Side-chain swaps in a nanobody against a HicB-like antitoxin

The target is a HicB-like antitoxin domain-containing protein: MTKLRYPVLVSPLLPEDGGGFLATVPDLPGCMSDGETPQDAISNVQDAIESWIEAAHDVGRDISQPSLQAALG

The starting nanobody, numbered sequentially along its chain: QVQLQESGGGLVQAGGSLRLSCKASGITDRITRTTWYRQAPGKERELVALIYIDGSTDTVDSVKGRFTISRDNVQNTVYLEMNNLKPEDTAVYYCNALTWTGNAQYWGQGTQVTVSS

Predicted starting complex, target first:
């Protein structure tokens, strides 16, 4: 399977949110998942991306292409 | 944990209106998407409408213009306003919530909508 590579933003969660880390996908509104480590959050958010894309196909929504991180320089 | 309870279903004549409610309880501030599905007898479950955490919505073409999904964050309730109902809208309607904690999905028990001709 050729995977689309969406940029992922990882940030720590506050203790009242259960601690750990939250991975969010800025190009896909509402696409996010947590993990105990930053690596776990990044891994778990891949499942969230697949779910987001499946739902978008079901409703006929155009799916945003991953933001290209232009090569610096 | 999130629990979902649907309500508002019933028997209505064609051309009529219903508003379904999906009340969420538990840790509801972690819901990223709420979706209404329906399943008619002998058919596969199909997505009807969804609302994302940012308030944006999508609705399938077959019900566009007739069904509207909305959310009340104070009541933790997602609504499906159904207008100009047709016999083919007869189905059990389910709500589904996706949370960012654990990529977990939660389902309600469903509410029956029956549209008589």
């Amino acid at each position: 399977m050729t995977k689309l590579r969406y940029p992922v933003l990882v940030s720590p969660l506050l203790p009242e949110d259960g601690g750990g880390f939250l991975a969010t996908v800025p190009d896909l509104p509402g696409c996010m998942s947590d993990g105990e480590t930053p690596q776990d959050a990044i891994s778990n958010v891949q499942d969230a991306i697949e779910s987001w894309i499946e739902a978008a196909h079901d409703v006929g929504r155009d799916i945003s292409q991953p933001s290209l991180q232009a090569a610096l320089g | 944990q999130v629990q979902l309870q649907e309500s508002g279903g019933g028997l209505v004549q064609a051309g009529g209106s219903l508003r379904l409610s999906c009340k969420a309880s538990g840790i509801t501030d972690r819901i990223t998407r709420t979706t209404w599905y329906r399943q008619a007898p002998g058919k596969e479950r199909e997505l009807v409408a969804l609302i994302y955490i940012d308030g944006s919505t999508d609705t399938v073409d077959s019900v566009k213009g007739r069904f509207t999904i909305s959310r009340d964050n104070v009541q933790n309730t997602v609504y499906l306003e159904m207008n100009n109902l047709k016999p083919e809208d007869t189905a059990v309607y389910y709500c589904n919530a996706l949370t960012w904690t654990g990529n977990a999905q939660y389902w309600g028990q469903g509410t029956q909508v029956t549209v008589s001709s």

All structures and binding changes here were computed by a structure prediction model, not measured.

The first mutant, Ile53Ala/Asp58Glu/Asn103Asp, fell far behind the starting design in the prediction. Binder Asp58 had formed a salt bridge with target Arg61, while binder Asn103 had hydrogen-bonded to target Ser33 and the backbone of Asn44. Aspartate cannot donate hydrogen bonds as asparagine does, which may have mattered, but the mutant could not be placed reliably.

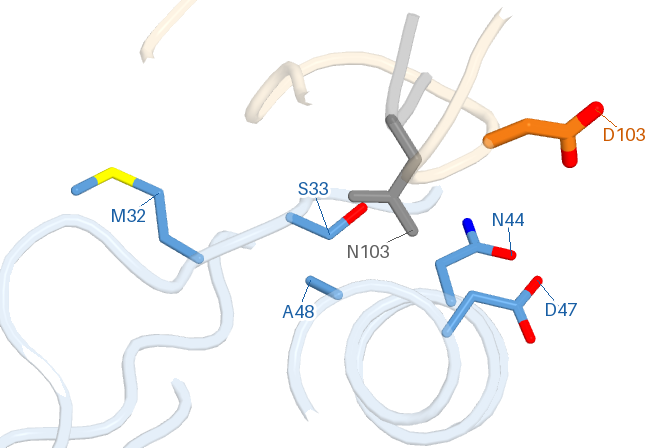
Asn103Asp near target Ser33 and Asn44, with the old side chain gray, the new one orange and target residues blue. Each close-up shows one of several predicted models, with close polar atoms joined by dashes; the text goes by what most predictions agree on, which may be fewer bonds.

Arg33Lys/Tyr52Val underperformed in silico. Binder Arg33 had hydrogen-bonded to target Ser51, and binder Tyr52 had rested against target Trp52 and bonded to Arg61. Lysine keeps the charge without arginine's broad bonding group, and valine lacks the ring, but the new contacts were uncertain.

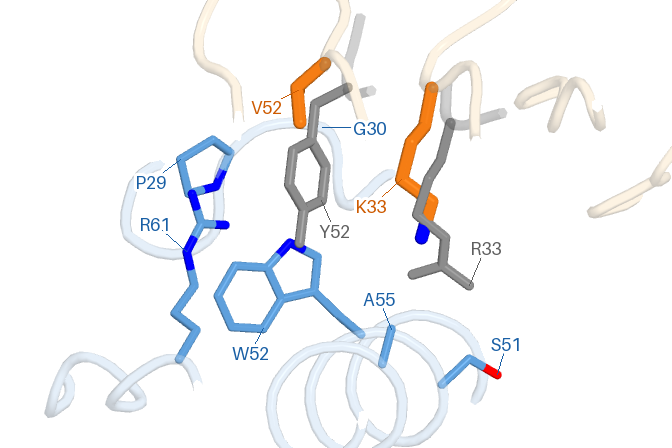
Arg33Lys and Tyr52Val near target Ser51, Trp52 and Arg61.

With Arg30Pro/Leu50Gly/Asn103Met, predicted binding was sharply reduced. No dependable pose emerged. Proline could not reproduce binder Arg30's bond to the target Asp17 backbone, and glycine left no side chain to cover target Val59 as binder Leu50 had.

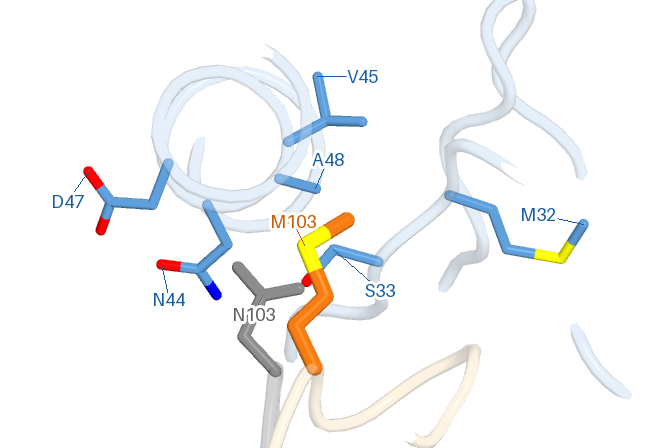
Asn103Met overlaid on the earlier pose, near target Ser33, Asn44 and Ala48.

Asp58Glu/Asn103Leu left predicted binding about unchanged, so the starting design remained the running best. Binder Glu58 kept the salt bridge to target Arg61. Binder Leu103 gave up asparagine's hydrogen bonds and lay against target Asp47 and Ala48, suggesting that nonpolar contact could substitute there.

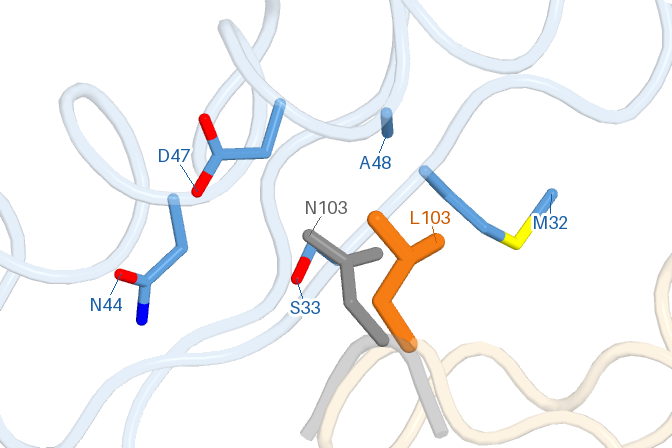
Asn103Leu near target Asn44, Asp47 and Ala48.

Arg33Ile/Gln105Tyr was expected to reduce affinity. Its placement was uncertain. Binder Gln105 had made no consistent contact, so the likelier cause was at binder position 33, where isoleucine cannot hydrogen-bond to target Ser51.

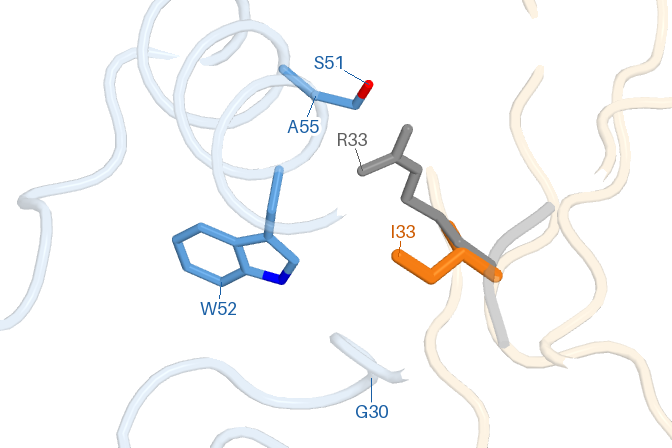
Arg33Ile near target Ser51, Trp52 and Ala55.

Asp54Tyr/Gly102Ile underperformed badly in silico. Binder Asp54 had only grazed target Pro29, and the backbone of binder Gly102 had bonded to target Asp34. Both swaps added bulk, possibly crowding the loops, though no trustworthy pose was available to show it.

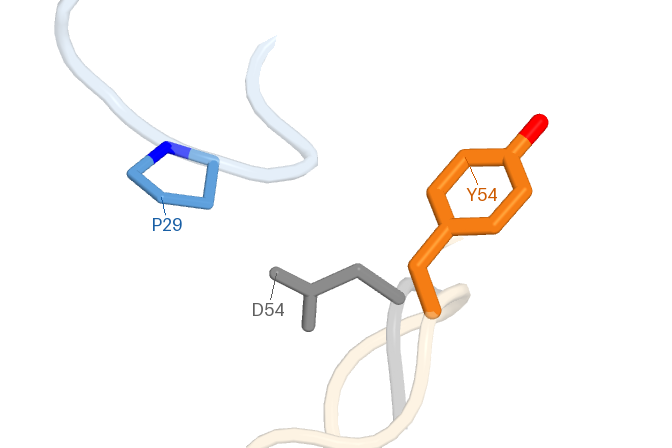
Asp54Tyr overlaid on the earlier pose, beside target Pro29.

For Asp54Ser/Asp58Pro/Trp100Arg, the prediction was a large loss of binding. Binder Trp100 had covered target Leu13, Leu22 and Met32 and paired its backbone with Asp34. Proline at binder position 58 removed the charge facing target Arg61 and may have distorted its strand. The model settled on no arrangement, leaving the cause open.

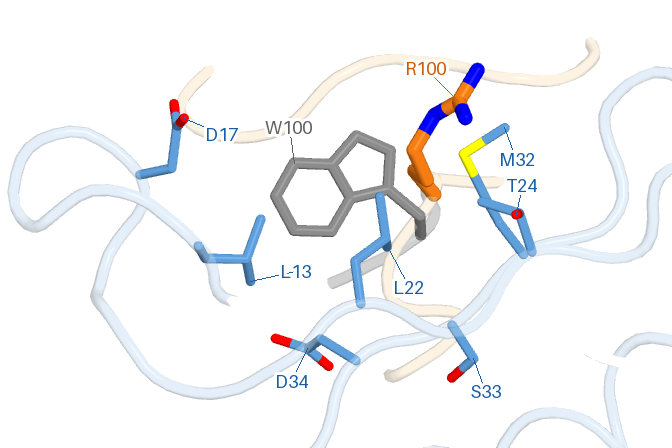
Trp100Arg overlaid on the earlier pose, near target Leu22, Met32 and Asp34.

Ser56Thr/Trp100Tyr came out ahead in the prediction, and both swaps entered the running best. The smaller ring of binder Tyr100 lost target Leu13 but kept Leu22, Met32 and the backbone pairing with Asp34. Binder Thr56 brushed target Pro29 and Arg61, and binder Tyr52 gained a hydrogen bond to target Trp52. The gain could not be assigned to either swap alone.

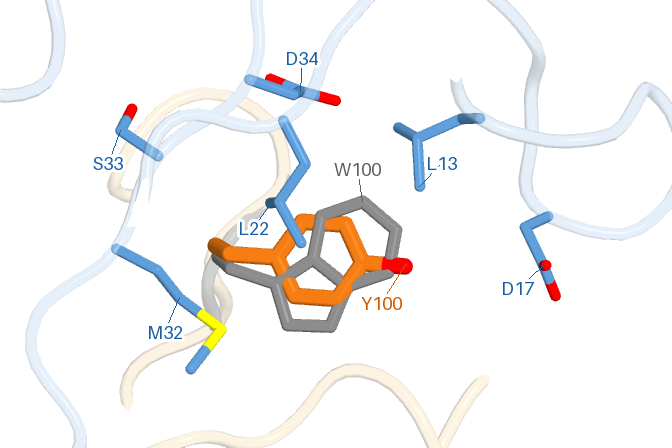
Trp100Tyr near target Leu13, Leu22, Met32 and Asp34.

Thr32Ser/Tyr52Ser/Tyr100Ser came out behind the running best in the prediction. The nanobody adopted a different pose, with its Ser32 and Ser100 hydrogen-bonding to target Asp34. Binder position 52 left target Trp52, and position 100 left target Leu22 and Met32. The new polar contacts apparently did not repay the lost packing.

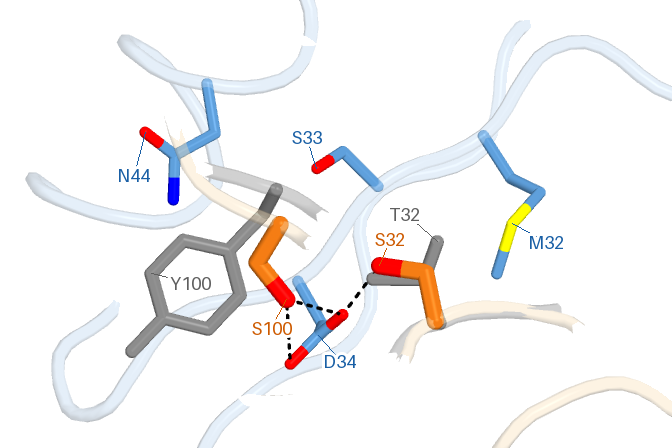
Tyr100Ser and Thr32Ser near target Met32, Ser33 and Asp34, with the old binder overlaid on the new pose.

Predicted binding dropped steeply with Arg33Asn/Asn103Ser. Binder Arg33 had lightly contacted the target helix at Ser51, Trp52 and Ala55, whereas the shorter asparagine bonded to the target Pro29 backbone. Binder Ser103 kept target Ser33 but lost Asn44, so both swaps withdrew from that helix.

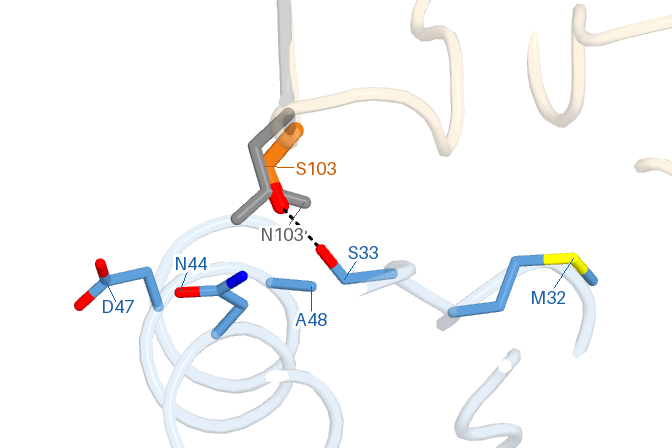
Asn103Ser near target Ser33 and Asn44.

Arg33Gln/Ile53Ser/Asp58Gln was expected to reduce affinity greatly. Its binding mode was unresolved. Neutral glutamine at binder position 58 could not form the salt bridge to target Arg61 that aspartate and glutamate had made, and the binder also lost Arg33's reach and Ile53's slight contact with target Met32.

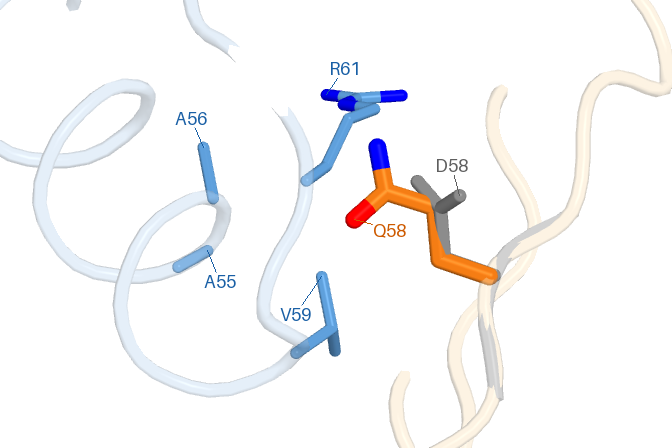
Asp58Gln overlaid on the earlier pose, near target Val59 and Arg61.

Thr57Ala/Tyr100Arg/Gln105Glu outperformed the running best by a wide margin in silico, and all three swaps were carried forward. Binder Arg100 gave up target Leu22 but lay along Met32 and Ser33, formed a salt bridge with Asp34 and hydrogen-bonded to the Asp17 backbone. Its own backbone bonded to target Ser33 and Asp34, and binder Thr101 gained a bond to Asp34 too.

A long, positive side chain suits this acidic patch bordered by nonpolar surface. Binder positions 57 and 105 made no lasting contact, making arginine the likeliest contributor, although it was not isolated. The earlier loss with Trp100Arg may therefore have come from its accompanying swaps.

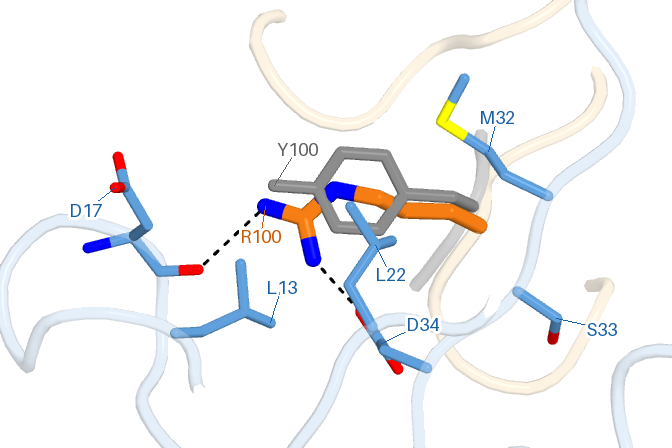
Tyr100Arg near target Asp17, Met32, Ser33 and Asp34.

Arg33Thr/Arg100Met came out far behind in the prediction. Binder Met100 kept the backbone bonds and reached target Leu22, but lost the Asp34 salt bridge and the bond to Asp17. Binder Thr33 lost touch with the target, where arginine had bonded to both the side chain and backbone of Ser51. Extra nonpolar contact evidently did not compensate.

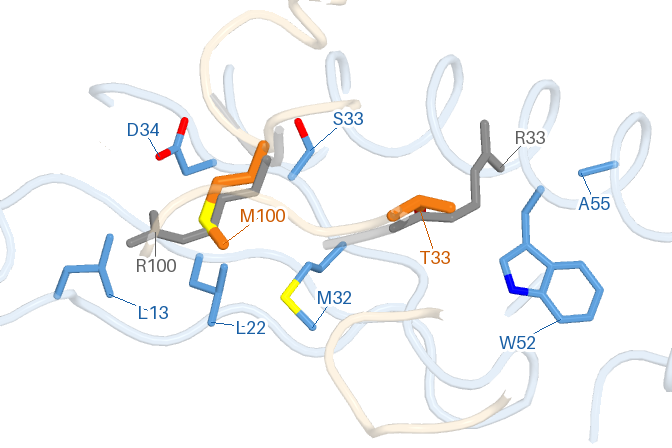
Arg100Met and Arg33Thr with target Leu22, Asp34, Trp52 and Ala55.

Thr56Arg/Leu98Ile strongly reduced predicted binding. Binder Thr56 had only skimmed target Pro29 and Arg61, and binder Leu98 target Ser51. Repulsion between the new arginine and target Arg61 is conceivable, but such faint contacts do not explain the loss, and the new pose was unreliable.

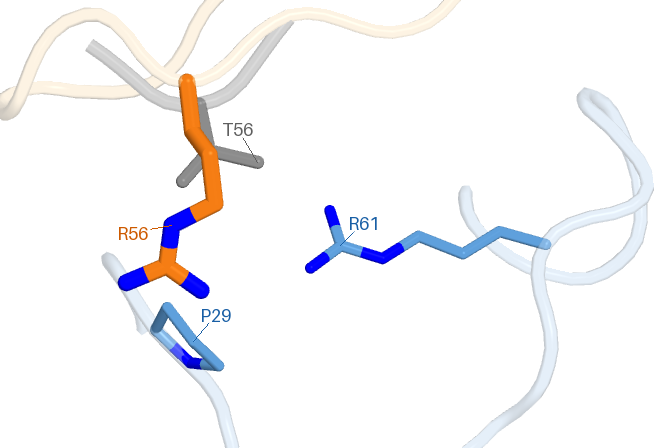
Thr56Arg overlaid on the earlier pose, near target Pro29 and Arg61.

Asp54Gly/Thr56Ser/Gly102Ile underperformed heavily in silico. Binder position 54 left target Pro29, and binder Ile102 made no stable contact. Binder Arg100, though unchanged, lost its bond to target Asp17 and its backbone pairing with Asp34. Both mutants containing Gly102Ile had fared poorly, hinting that CDR3 needed glycine's small size or flexibility.

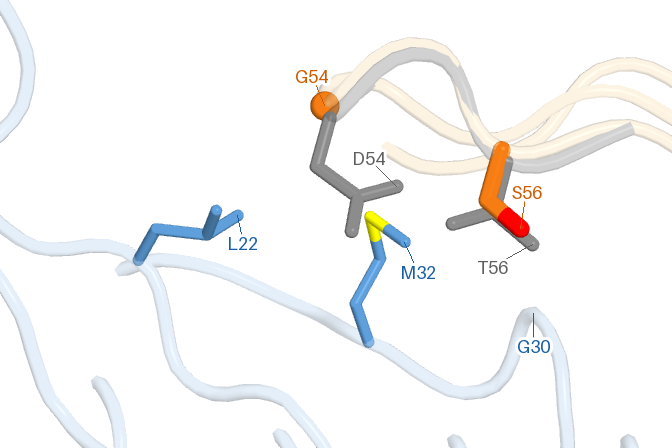
Thr56Ser and Asp54Gly near target Gly30 and Met32, with the old binder overlaid on the new pose.

Leu50Met/Tyr52Phe was expected to lower affinity. Binder Met50 kept target Val59 and added Ala55. Binder Phe52 stayed against target Trp52 but lost Gly30, and binder Arg33 lost its bond to the target Ser51 backbone. Even these conservative swaps seemed to disturb the fit along the helix.

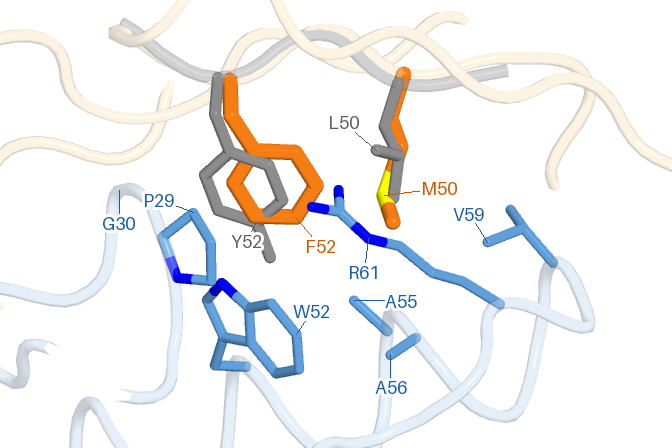
Tyr52Phe and Leu50Met near target Gly30, Trp52, Ala55 and Val59.

With Arg33Gln/Asn103Ser, predicted binding was much reduced. Binder Ser103 retained hydrogen bonds to target Ser33 and Asn44, whereas binder Gln33 lost target Ser51 and merely brushed Ala55. Binder Tyr52 also slipped off target Gly30. The contacts pointed to the missing arginine as the main cost.

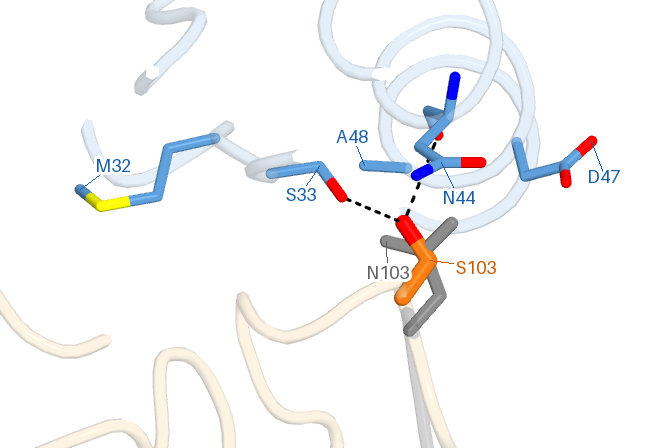
Asn103Ser beside target Ser33, Asn44 and Ala48.

Thr32Arg/Ile53Pro fell behind in the prediction. Binder Arg32 left target Met32 for Ala48 and a hydrogen bond to Ser51, while binder Pro53 settled against Met32. Elsewhere, binder Asp54, Arg100 and Asn103 lost contacts with target Pro29, Asp17 and Ser33, respectively, probably outweighing the gains.

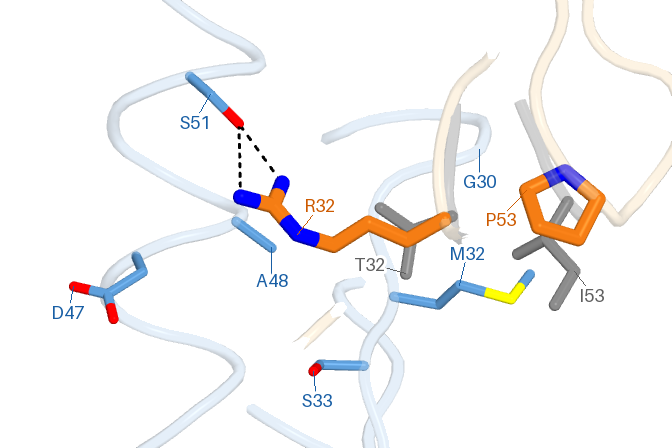
Thr32Arg and Ile53Pro near target Met32, Ala48 and Ser51, with the old binder overlaid on the new pose.

Tyr52Asn/Thr56Ile came out well behind in the prediction, a large loss. No pose could be trusted. Asparagine lacks the ring that binder Tyr52 had laid against target Gly30 and Trp52, a more plausible cause than the change at the lightly engaged binder position 56.

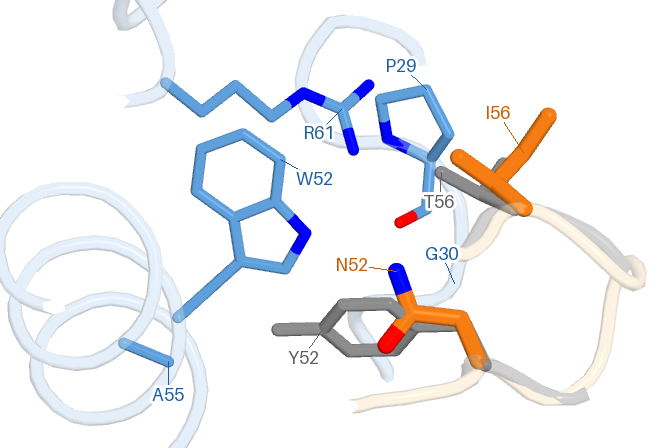
Tyr52Asn and Thr56Ile overlaid on the earlier pose, near target Gly30, Trp52 and Arg61.

The best design overall carried Ser56Thr/Thr57Ala/Trp100Arg/Gln105Glu relative to the start. Its predicted binding was greatly improved, although its modelled interface was only moderately certain.

Its sequence: QVQLQESGGGLVQAGGSLRLSCKASGITDRITRTTWYRQAPGKERELVALIYIDGTADTVDSVKGRFTISRDNVQNTVYLEMNNLKPEDTAVYYCNALTRTGNAEYWGQGTQVTVSS

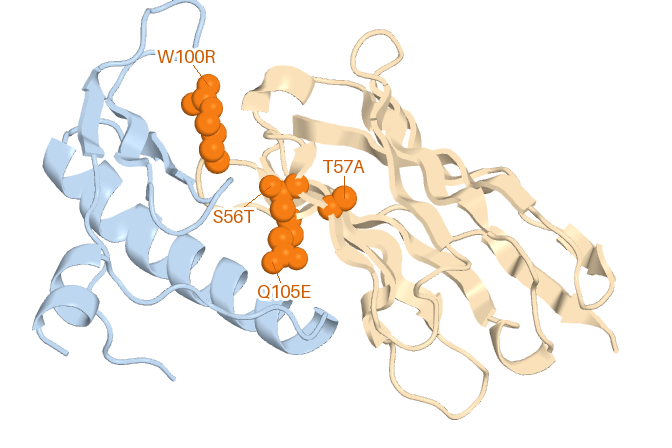
The final complex, with the target pale blue, the binder pale orange and side chains that differ from the start as orange spheres.

For this target, the predictions favor a CDR3 that pairs its backbone with the target strand at Ser33 and Asp34, with binder Arg100 lying over Met32 and engaging Asp34 and Asp17. Binder Thr101 and Asn103 add hydrogen bonds, though leucine at 103 was tolerated alongside Asp58Glu. Along the target helix, they favor binder Arg33 reaching Ser51, Tyr52 against Trp52, and nonpolar Leu47, Leu50 and Val60 around Val59. An acidic side chain at binder position 58 suits target Arg61.

The predictions argue against replacing binder Arg33 or Tyr52, removing the charge at 58, or putting a bulky residue at Gly102. Every mutant that did so lost ground, but each carried several swaps, so these preferences remain inferences.